# Mutating a nanobody against a DUF1697 protein

The target, a DUF1697 domain-containing protein from Dehalogenimonas (possibly just one domain of it): MTNMAASGTAPIGRYIAFLRGINSGSNPSLKMETLRKIFEDAGFRSVKTVLASGNVVFETDQGGDTLEKVIEKELEAKLGYRVPAIILSSAEIARLIDSKPFEGIEVTPQTRLYITFTKALIAPGLALPLKDAAKGFQILSFERGVIRSIVDLDRGITPDLMSALDKNFGKNNTTRNWNTIEKIYSIVK

The starting nanobody: QVQLQESGGGLVQAGGSLRLSCAASGSIDDFFQMGWYRQAPGKQRELVAAIDIIHRGSYANSVKGRFTISRDNAANTVYLQMNSLKPEDTAVYYCNVQDDANDAKIEQYWGQGTQVTVSS

Modelled complex:
Amino acid sequence: MTNMAASGTAPIGRYIAFLRGINSGSNPSLKMETLRKIFEDAGFRSVKTVLASGNVVFETDQGGDTLEKVIEKELEAKLGYRVPAIILSSAEIARLIDSKPFEGIEVTPQTRLYITFTKALIAPGLALPLKDAAKGFQILSFERGVIRSIVDLDRGITPDLMSALDKNFGKNNTTRNWNTIEKIYSIVK
Amino acid sequence: QVQLQESGGGLVQAGGSLRLSCAASGSIDDFFQMGWYRQAPGKQRELVAAIDIIHRGSYANSVKGRFTISRDNAANTVYLQMNSLKPEDTAVYYCNVQDDANDAKIEQYWGQGTQVTVSS
Repeated sequence: MTNMAASGTAPIGRYIAFLRGINSGSNPSLKMETLRKIFEDAGFRSVKTVLASGNVVFETDQGGDTLEKVIEKELEAKLGYRVPAIILSSAEIARLIDSKPFEGIEVTPQTRLYITFTKALIAPGLALPLKDAAKGFQILSFERGVIRSIVDLDRGITPDLMSALDKNFGKNNTTRNWNTIEKIYSIVK
Repeated sequence: QVQLQESGGGLVQAGGSLRLSCAASGSIDDFFQMGWYRQAPGKQRELVAAIDIIHRGSYANSVKGRFTISRDNAANTVYLQMNSLKPEDTAVYYCNVQDDANDAKIEQYWGQGTQVTVSS
């Protein structure tokens, strides 16, 4: 008996790609169906997009360590412009969710909770939390490339937070609404 | 481009019920929050209820227990069930939907409004 059932179990992982600059800024408009087909043509399986902001759930038996470069290369080849990508495994999303990053924060329909992924270093002398009551935002913490922040839409607007994030951490960051992260988790888990 | 089509307003006696609907063009997965605001003559526009993409609802205190918000992903539609209506609920009700934030901004969209009149 030479049938090895364990060898038929591929190490297929489940991932989310957060793509920077999709349907924003100076980049051309991109339909989510086109984005899905790019990922499928690259050999990724079970591809699903979440919202129009460039969130792509997929499965692959490729090693997670190389996915970022593979995806960025495929996107640039097909789109003609560079699309930075941040890739998290389902386990990494689960850890973010389990850390309860906004526990204890009072949330109303006018509250916006943000997670920002960045490879930047914190500016020298920057103290967190950084609160701007007049512009209605707070940057709460920065740990291991993850920034937590809040906007109160009764007092401020999200672009003022985004400007502050760029100013203090540089433009190489990718920001998502917490509700979007929660939706993605419901799909990848 | 998002278009909102509101319906379900009208005249109702106190204690009665109405159901407001707001159909949005586009996929329901494109809106991380949908909701309702209202404005009575001489008053500021106020939030009534909102529901997020994971279907959590939130309500103004004045309507808790009487109003229920829901959304139908297949119909790309948000509903407001209004029970035990009071004359104080008389207002124009506006549908509001919000896109996901990405690296730049949130887009908001507003309906034209539907009149709700509650007679005593």

Residues are numbered sequentially along each chain, without any antibody numbering scheme. All structures and effects here are model predictions, untested by experiment.

The site combines a target loop bearing P109 and Q110, strands bearing R112, R176 and N177, a loop bearing L51 and S53, and a helical stretch around N179 and E182. The nanobody's framework and CDR2 gather around P109, and CDR2 also meets the helix. F32 of CDR1 lies against the target's R112 and N177, while CDR3 reaches R112, R176 and S53. Each mutant is compared with the working design, the best so far, which at first is the starting nanobody.

## 1. What does R56Y do in CDR2?

It is predicted to weaken binding. The nanobody's R56 forms a salt bridge with the target's E182, and the mutant cannot be placed reliably on the target. Tyrosine has no positive charge to offer that glutamate, which may explain the loss.

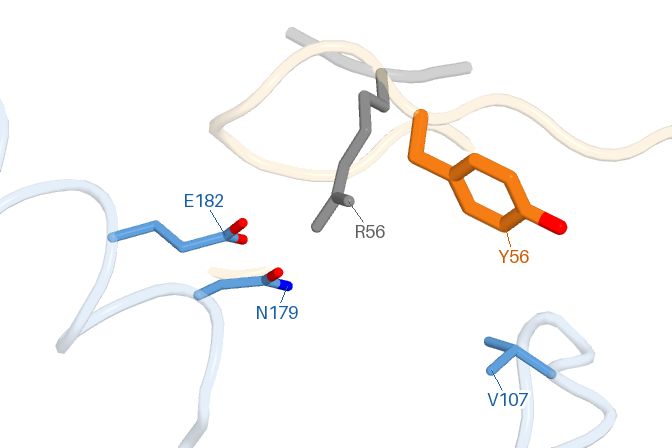
R56Y near the target's V107, N179 and E182, with the old side chain gray, the new one orange and target residues blue. Dashes in these pictures mark polar contacts in a single prediction; the text counts only contacts that most of the models share.

## 2. How do D30L in CDR1 and A101T in CDR3 fare together?

The pair ranks lower. The nanobody's D30 only grazes the target's L51, and A101 only grazes Y114 and N177. Leucine might seem a natural neighbor for L51, but no dependable model of the complex emerges. Such faint contacts do not explain the result, and either mutation could be responsible.

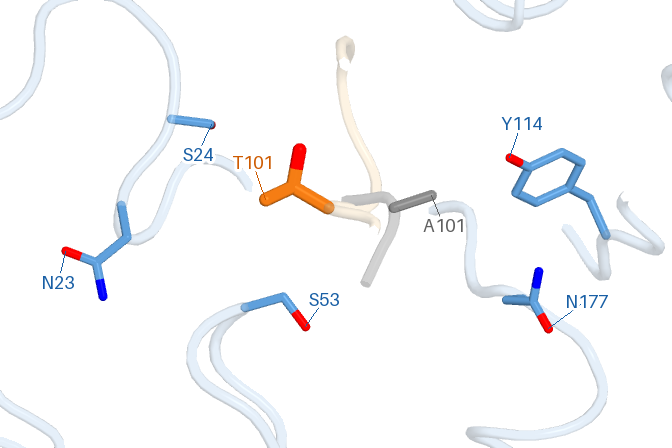
A101T beside the target's N23, S24, S53, Y114 and N177.

## 3. What happens with A50V in CDR2?

The mutant scores about level with the working design and is not kept. Valine rests against the target's P109 just as alanine does. Elsewhere, the nanobody's D103 meets the target's T174 and its K105 meets P159, to no net benefit. The position seems to tolerate a slightly larger nonpolar group.

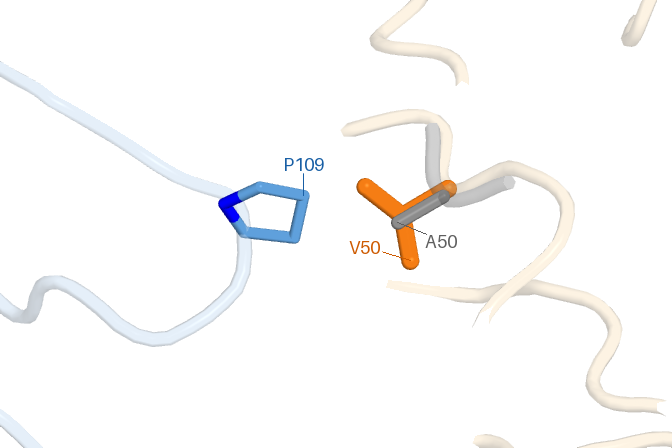
A50V next to the target's P109.

## 4. What about D30Y in CDR1 with D52R in CDR2?

This mutant is inferior by the score. The nanobody's D30 and D52 only brush the target's L51 and N179, respectively, and the mutant's placement is uncertain. Both mutations add bulk and remove negative charge. Arginine may be unwelcome near the target's R112, though the two changes cannot be separated.

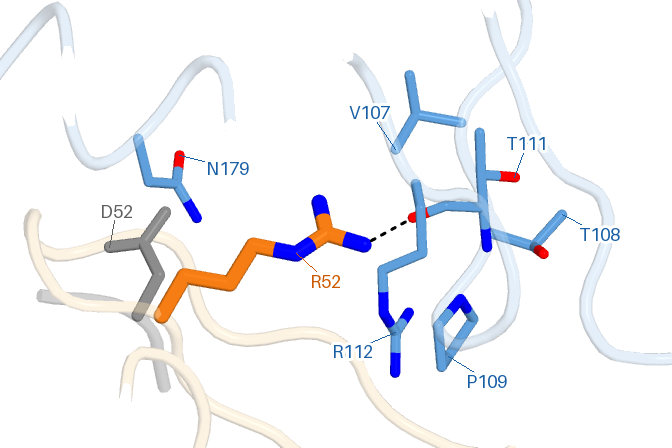
D52R with the target's P109, R112 and N179 among the surrounding residues.

## 5. How does I53A play out in CDR2?

It scores below the working design. The nanobody's I53 lies against the target's N179 and K183, and with alanine the complex is no longer modelled with confidence. A lone methyl group probably gives up that contact without offering any other interaction in exchange.

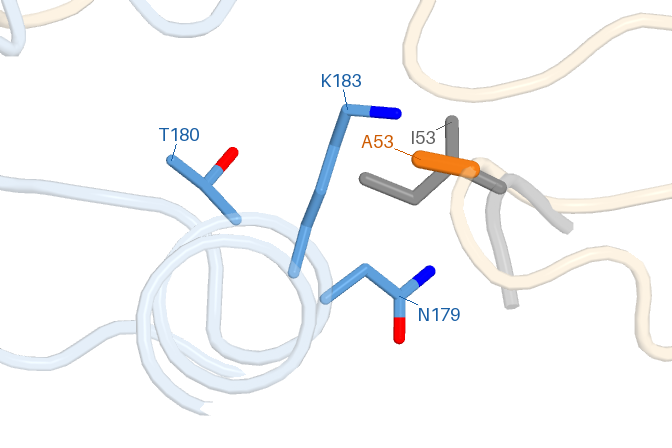
I53A near the target's N179, T180 and K183.

## 6. What follows from F31A in CDR1 and D52N in CDR2?

Together they are predicted to weaken binding. The nanobody's F31 has only marginal contact with the target's L51, as D52 has with N179, yet the mutant finds no convincing position. Losing the ring or the charge might alter the loops themselves, but the contacts give no clear cause.

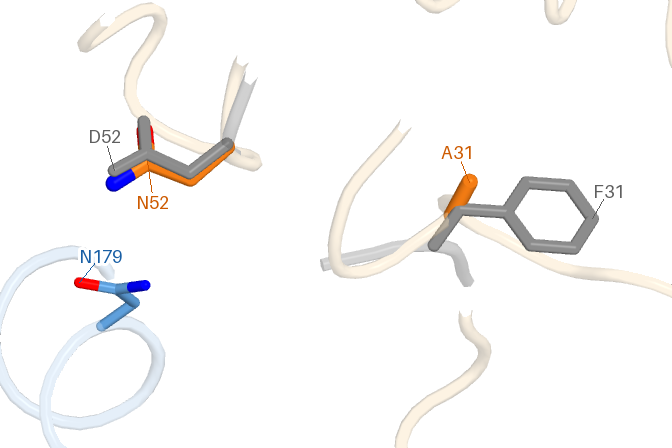
D52N and F31A, drawn with the target's N179.

## 7. How does CDR3 respond to D100P and D103N?

The mutant ranks lower. The nanobody's D100 touches the target's L51 and hydrogen-bonds to S53 and T180, while D103 forms a salt bridge with R176. Proline cannot make those side-chain bonds and constrains the backbone, and asparagine lacks the charge for a salt bridge. Either could account for the unreliable model that results.

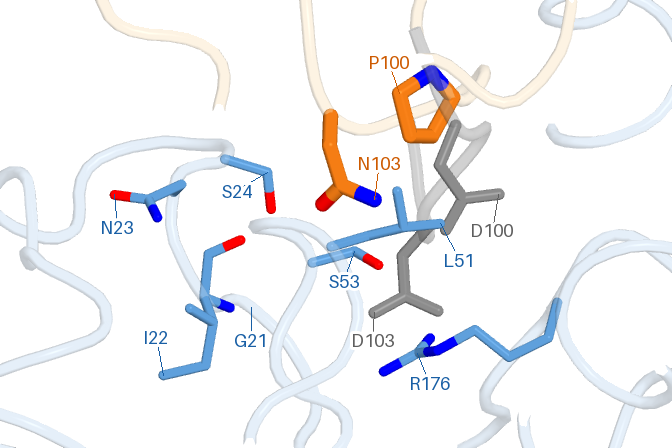
D103N and D100P laid onto the earlier design's pose, near the target's N23, L51, S53 and R176.

## 8. And D100T alone?

It is inferior by the score, with no trustworthy arrangement of the complex. Threonine can hydrogen-bond, but it is neutral, branched and shorter in reach than aspartate. It probably cannot reproduce the carboxylate's bonds to the target's S53 and T180.

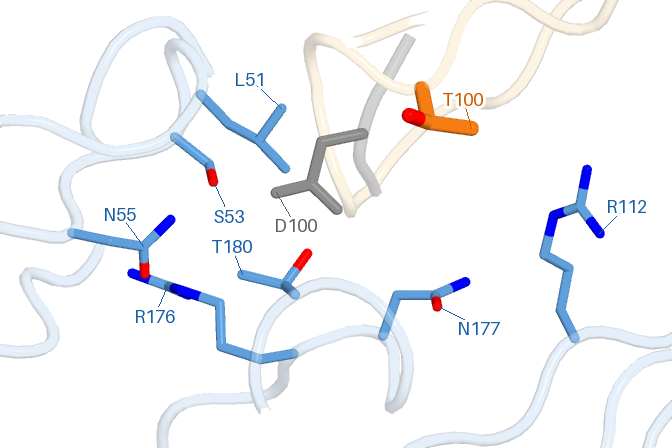
D100T among the target's L51, S53, R176, N177 and T180.

## 9. What comes of S58Q in CDR2 with Q98R in CDR3?

The pair scores below the working design. The nanobody's S58 sits against the target's P109, and Q98 hydrogen-bonds to R112. How the mutant would dock is unclear. Putting one arginine beside another plausibly causes repulsion, although the larger glutamine could also crowd P109.

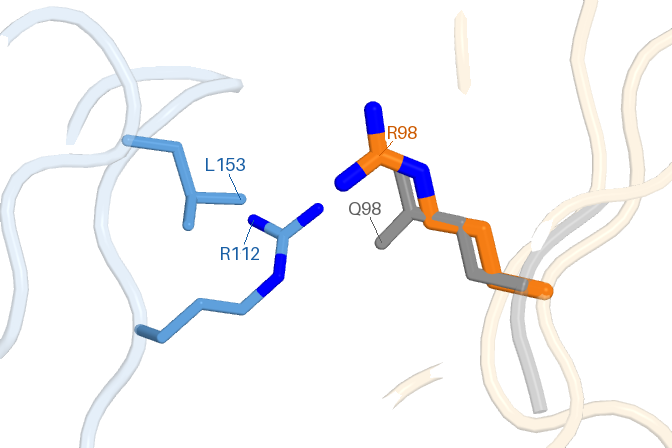
Q98R near the target's R112 and L153.

## 10. How do A50I in CDR2 and D100P in CDR3 combine?

They rank lower, and the modelled placement is doubtful. The nanobody's A50 touches the target's P109, where isoleucine may or may not fit. Proline again removes the group that bonds to the target's S53 and T180. Given the result with threonine, losing D100 is the likelier cause, but this mutant does not isolate it.

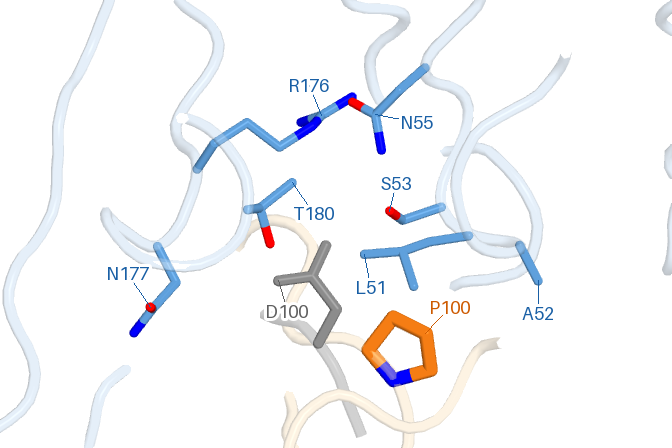
D100P among the target's L51, S53, N177 and T180.

## 11. What is the effect of D52E in CDR2?

It is predicted to weaken binding. Glutamate keeps the charge and adds just one methylene, yet the mutant has no reliable docking position. The slight contact between the nanobody's D52 and the target's N179 does not explain this. Since the mutants carrying arginine and asparagine here also rank lower, aspartate's combination of length and charge may matter.

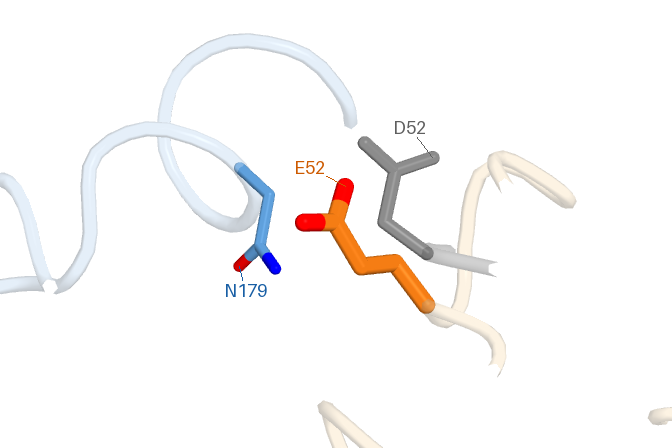
D52E beside the target's N179.

## 12. What does Q98E do in CDR3?

This mutation is predicted to strengthen binding, and the mutant becomes the working design. The hydrogen bond to the target's R112 turns into a salt bridge. Glutamate has nearly the shape of glutamine, so it probably adds attraction without demanding room, which also fits the lower rank of the Q98R mutant. Meanwhile the nanobody's F32 gains contact with the target's N179, and D100 leaves L51 to touch and hydrogen-bond with Y114.

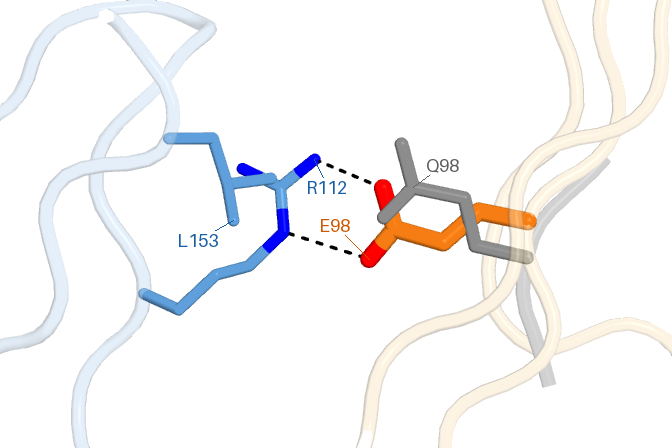
Q98E near the target's R112 and L153.

## 13. How does A104M fare in CDR3?

It ranks about the same, so alanine stays. The nanobody's A104 lies against the target's Y114, whereas methionine reaches M162. In turn, the nanobody's D103 loses its own contact with M162, and D100 shifts from Y114 back to L51 and S53. The longer side chain appears to trade contacts without a net gain.

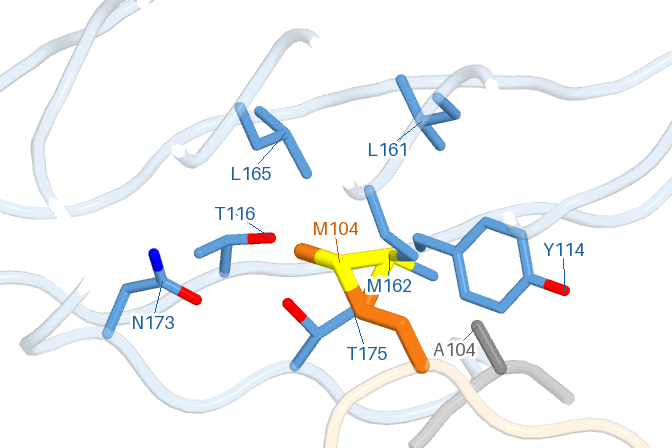
A104M among the target's Y114, L161, M162 and T175.

## 14. What happens with I53N in CDR2?

The mutant is superior by the score and replaces the working design. Isoleucine rests against the target's L51, N179 and K183, while asparagine hydrogen-bonds to N179. The nanobody's I54 also moves from E182 and K183 to N179, and its Q33 and N102 gain hydrogen bonds to the backbone of the target's P109 and N23, respectively. Unlike alanine, asparagine offers a polar partner in return for the lost packing, which may explain their opposite outcomes.

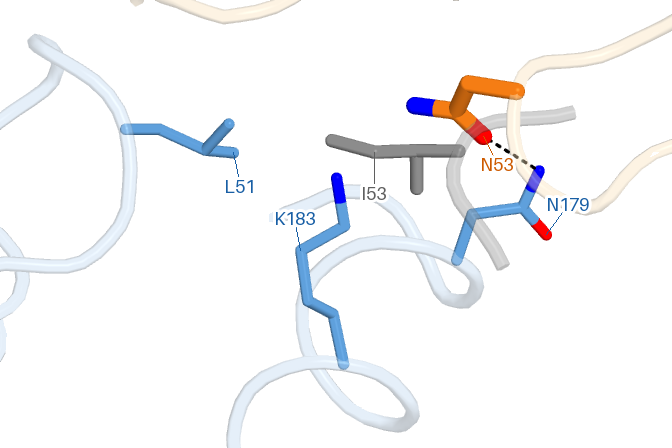
I53N near the target's L51, N179 and K183.

## 15. What about D99Q and A101V, both in CDR3?

The pair scores above the working design, and both are carried forward. Neither aspartate nor glutamine at 99 keeps a steady hold on the target. The nanobody's A101 has a backbone hydrogen bond to the target's S53, whereas valine only skims N23.

The gains appear in CDR1, where I28 settles against the target's N23 and A52, and D30 hydrogen-bonds to the backbone of A52. The nanobody's D100 lets go of Y114, and N102 loses its bond to N23. The benefit may come indirectly from rearranged loops, and neither mutation can be credited alone.

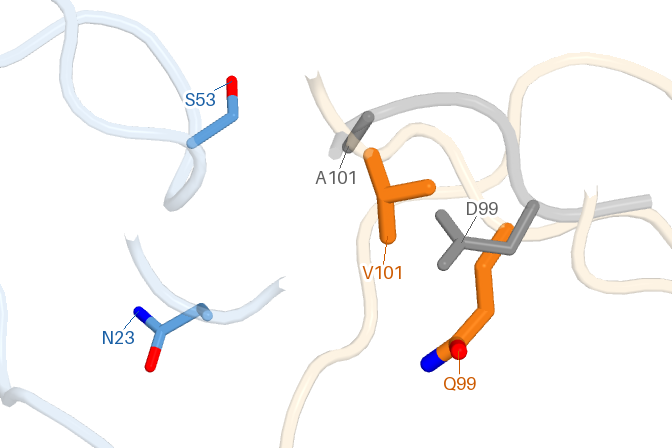
A101V and D99Q, drawn with the target's N23 and S53.

## 16. How does CDR1 respond to F32Y?

The mutant ranks far lower. Tyrosine lies against the target's R112, N177 and N179 just as phenylalanine does, so these contacts do not explain the drop. Elsewhere, the nanobody's I28 loses the target's N23 and A52, and D30 loses L51, although D100 gains a bond to T180 and V101 touches S24. Perhaps accommodating the hydroxyl shifts CDR1.

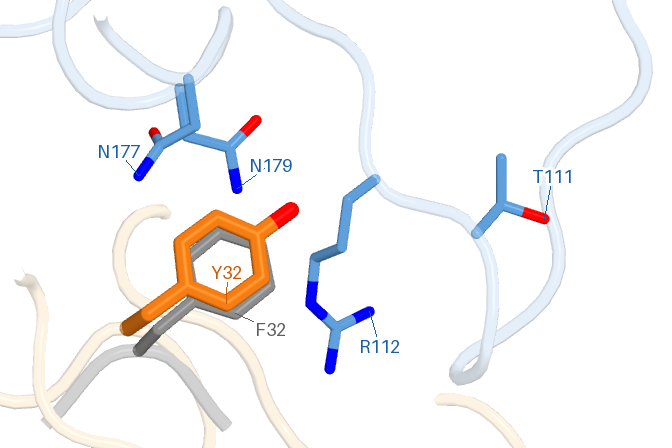
F32Y among the target's T111, R112, N177 and N179.

## 17. And F32D at the same position?

It is predicted to weaken binding greatly. Aspartate hydrogen-bonds to the target's N177 but gives up the ring's broad contact and forms no salt bridge with R112. The nanobody's I28 and D30 lose the same contacts as with tyrosine, while its N53 draws closer to the target's N179 and K183. Both results suggest that this position needs a ring without polar additions.

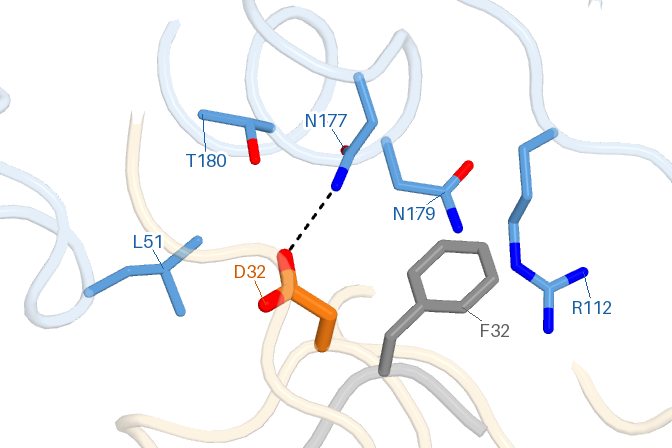
F32D near the target's L51, R112, N177 and N179.

## 18. What does N102S do in CDR3?

It scores far below the working design. The nanobody's N102 hydrogen-bonds to the backbone of the target's L19 and S53 and nestles against S53 and R176. Serine still touches S53 but bonds to the backbone of I22 instead. The nanobody's A104 gains contact with the target's T175, while I28 loses N23 and A52, and D30 loses its bond to A52. Serine is probably too short to span the backbone groups that the amide links.

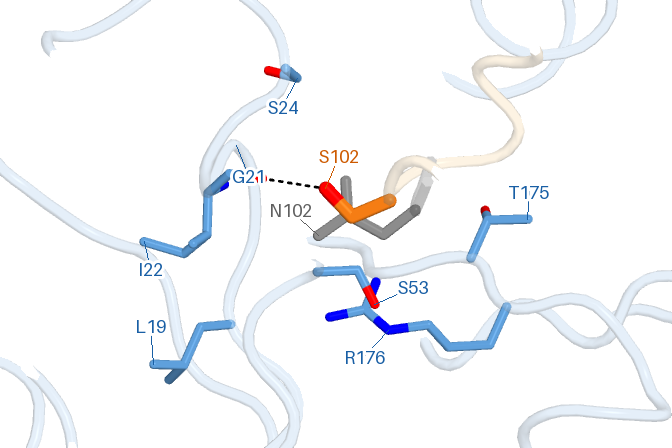
N102S among the target's L19, I22, S53 and R176.

## The resulting design and the target's preferences

The best design comes from mutant 15 and carries I53N, Q98E, D99Q and A101V. It ranks far higher than the start, with a confidently modelled interface.

Its sequence: QVQLQESGGGLVQAGGSLRLSCAASGSIDDFFQMGWYRQAPGKQRELVAAIDNIHRGSYANSVKGRFTISRDNAANTVYLQMNSLKPEDTAVYYCNVEQDVNDAKIEQYWGQGTQVTVSS

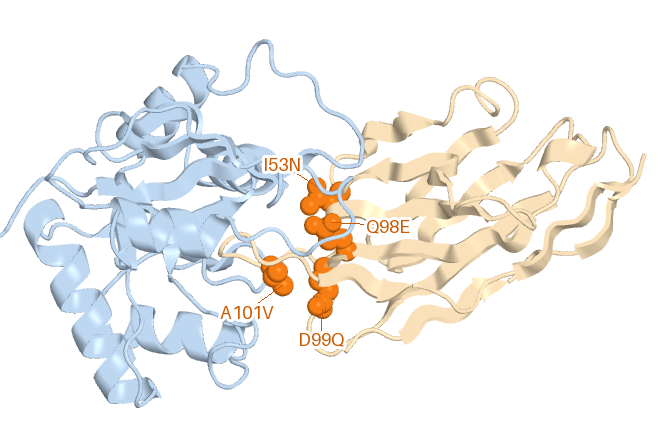
The whole final complex, with the target pale blue, the nanobody pale orange and side chains that differ from the start as orange spheres.

The predictions favor acidic partners for the target's arginines: the nanobody's E98 for R112 and, less directly tested, D103 for R176. They favor phenylalanine at 32, lying across the target's R112, N177 and N179, and asparagine at 102, bonding to the backbone of L19 and S53.

The target's N179 suits polar partners, and in the final model the nanobody's D52, N53 and R56 all hydrogen-bond to it. The nanobody's D100, now bonded to N177, also appears worth keeping. A small nonpolar residue at 50 suffices against the target's P109, and extra bulk at 50 or 104 brings no gain. Q99 and V101 are favored as a pair, accompanied by CDR1 contacts with the target's N23 and A52.

The predictions disfavor polar replacements for the nanobody's F32, shortening N102, trimming position 53 to alanine, swapping R56 for tyrosine, replacing D52 or D100 and, tentatively, placing a positive charge beside the target's R112.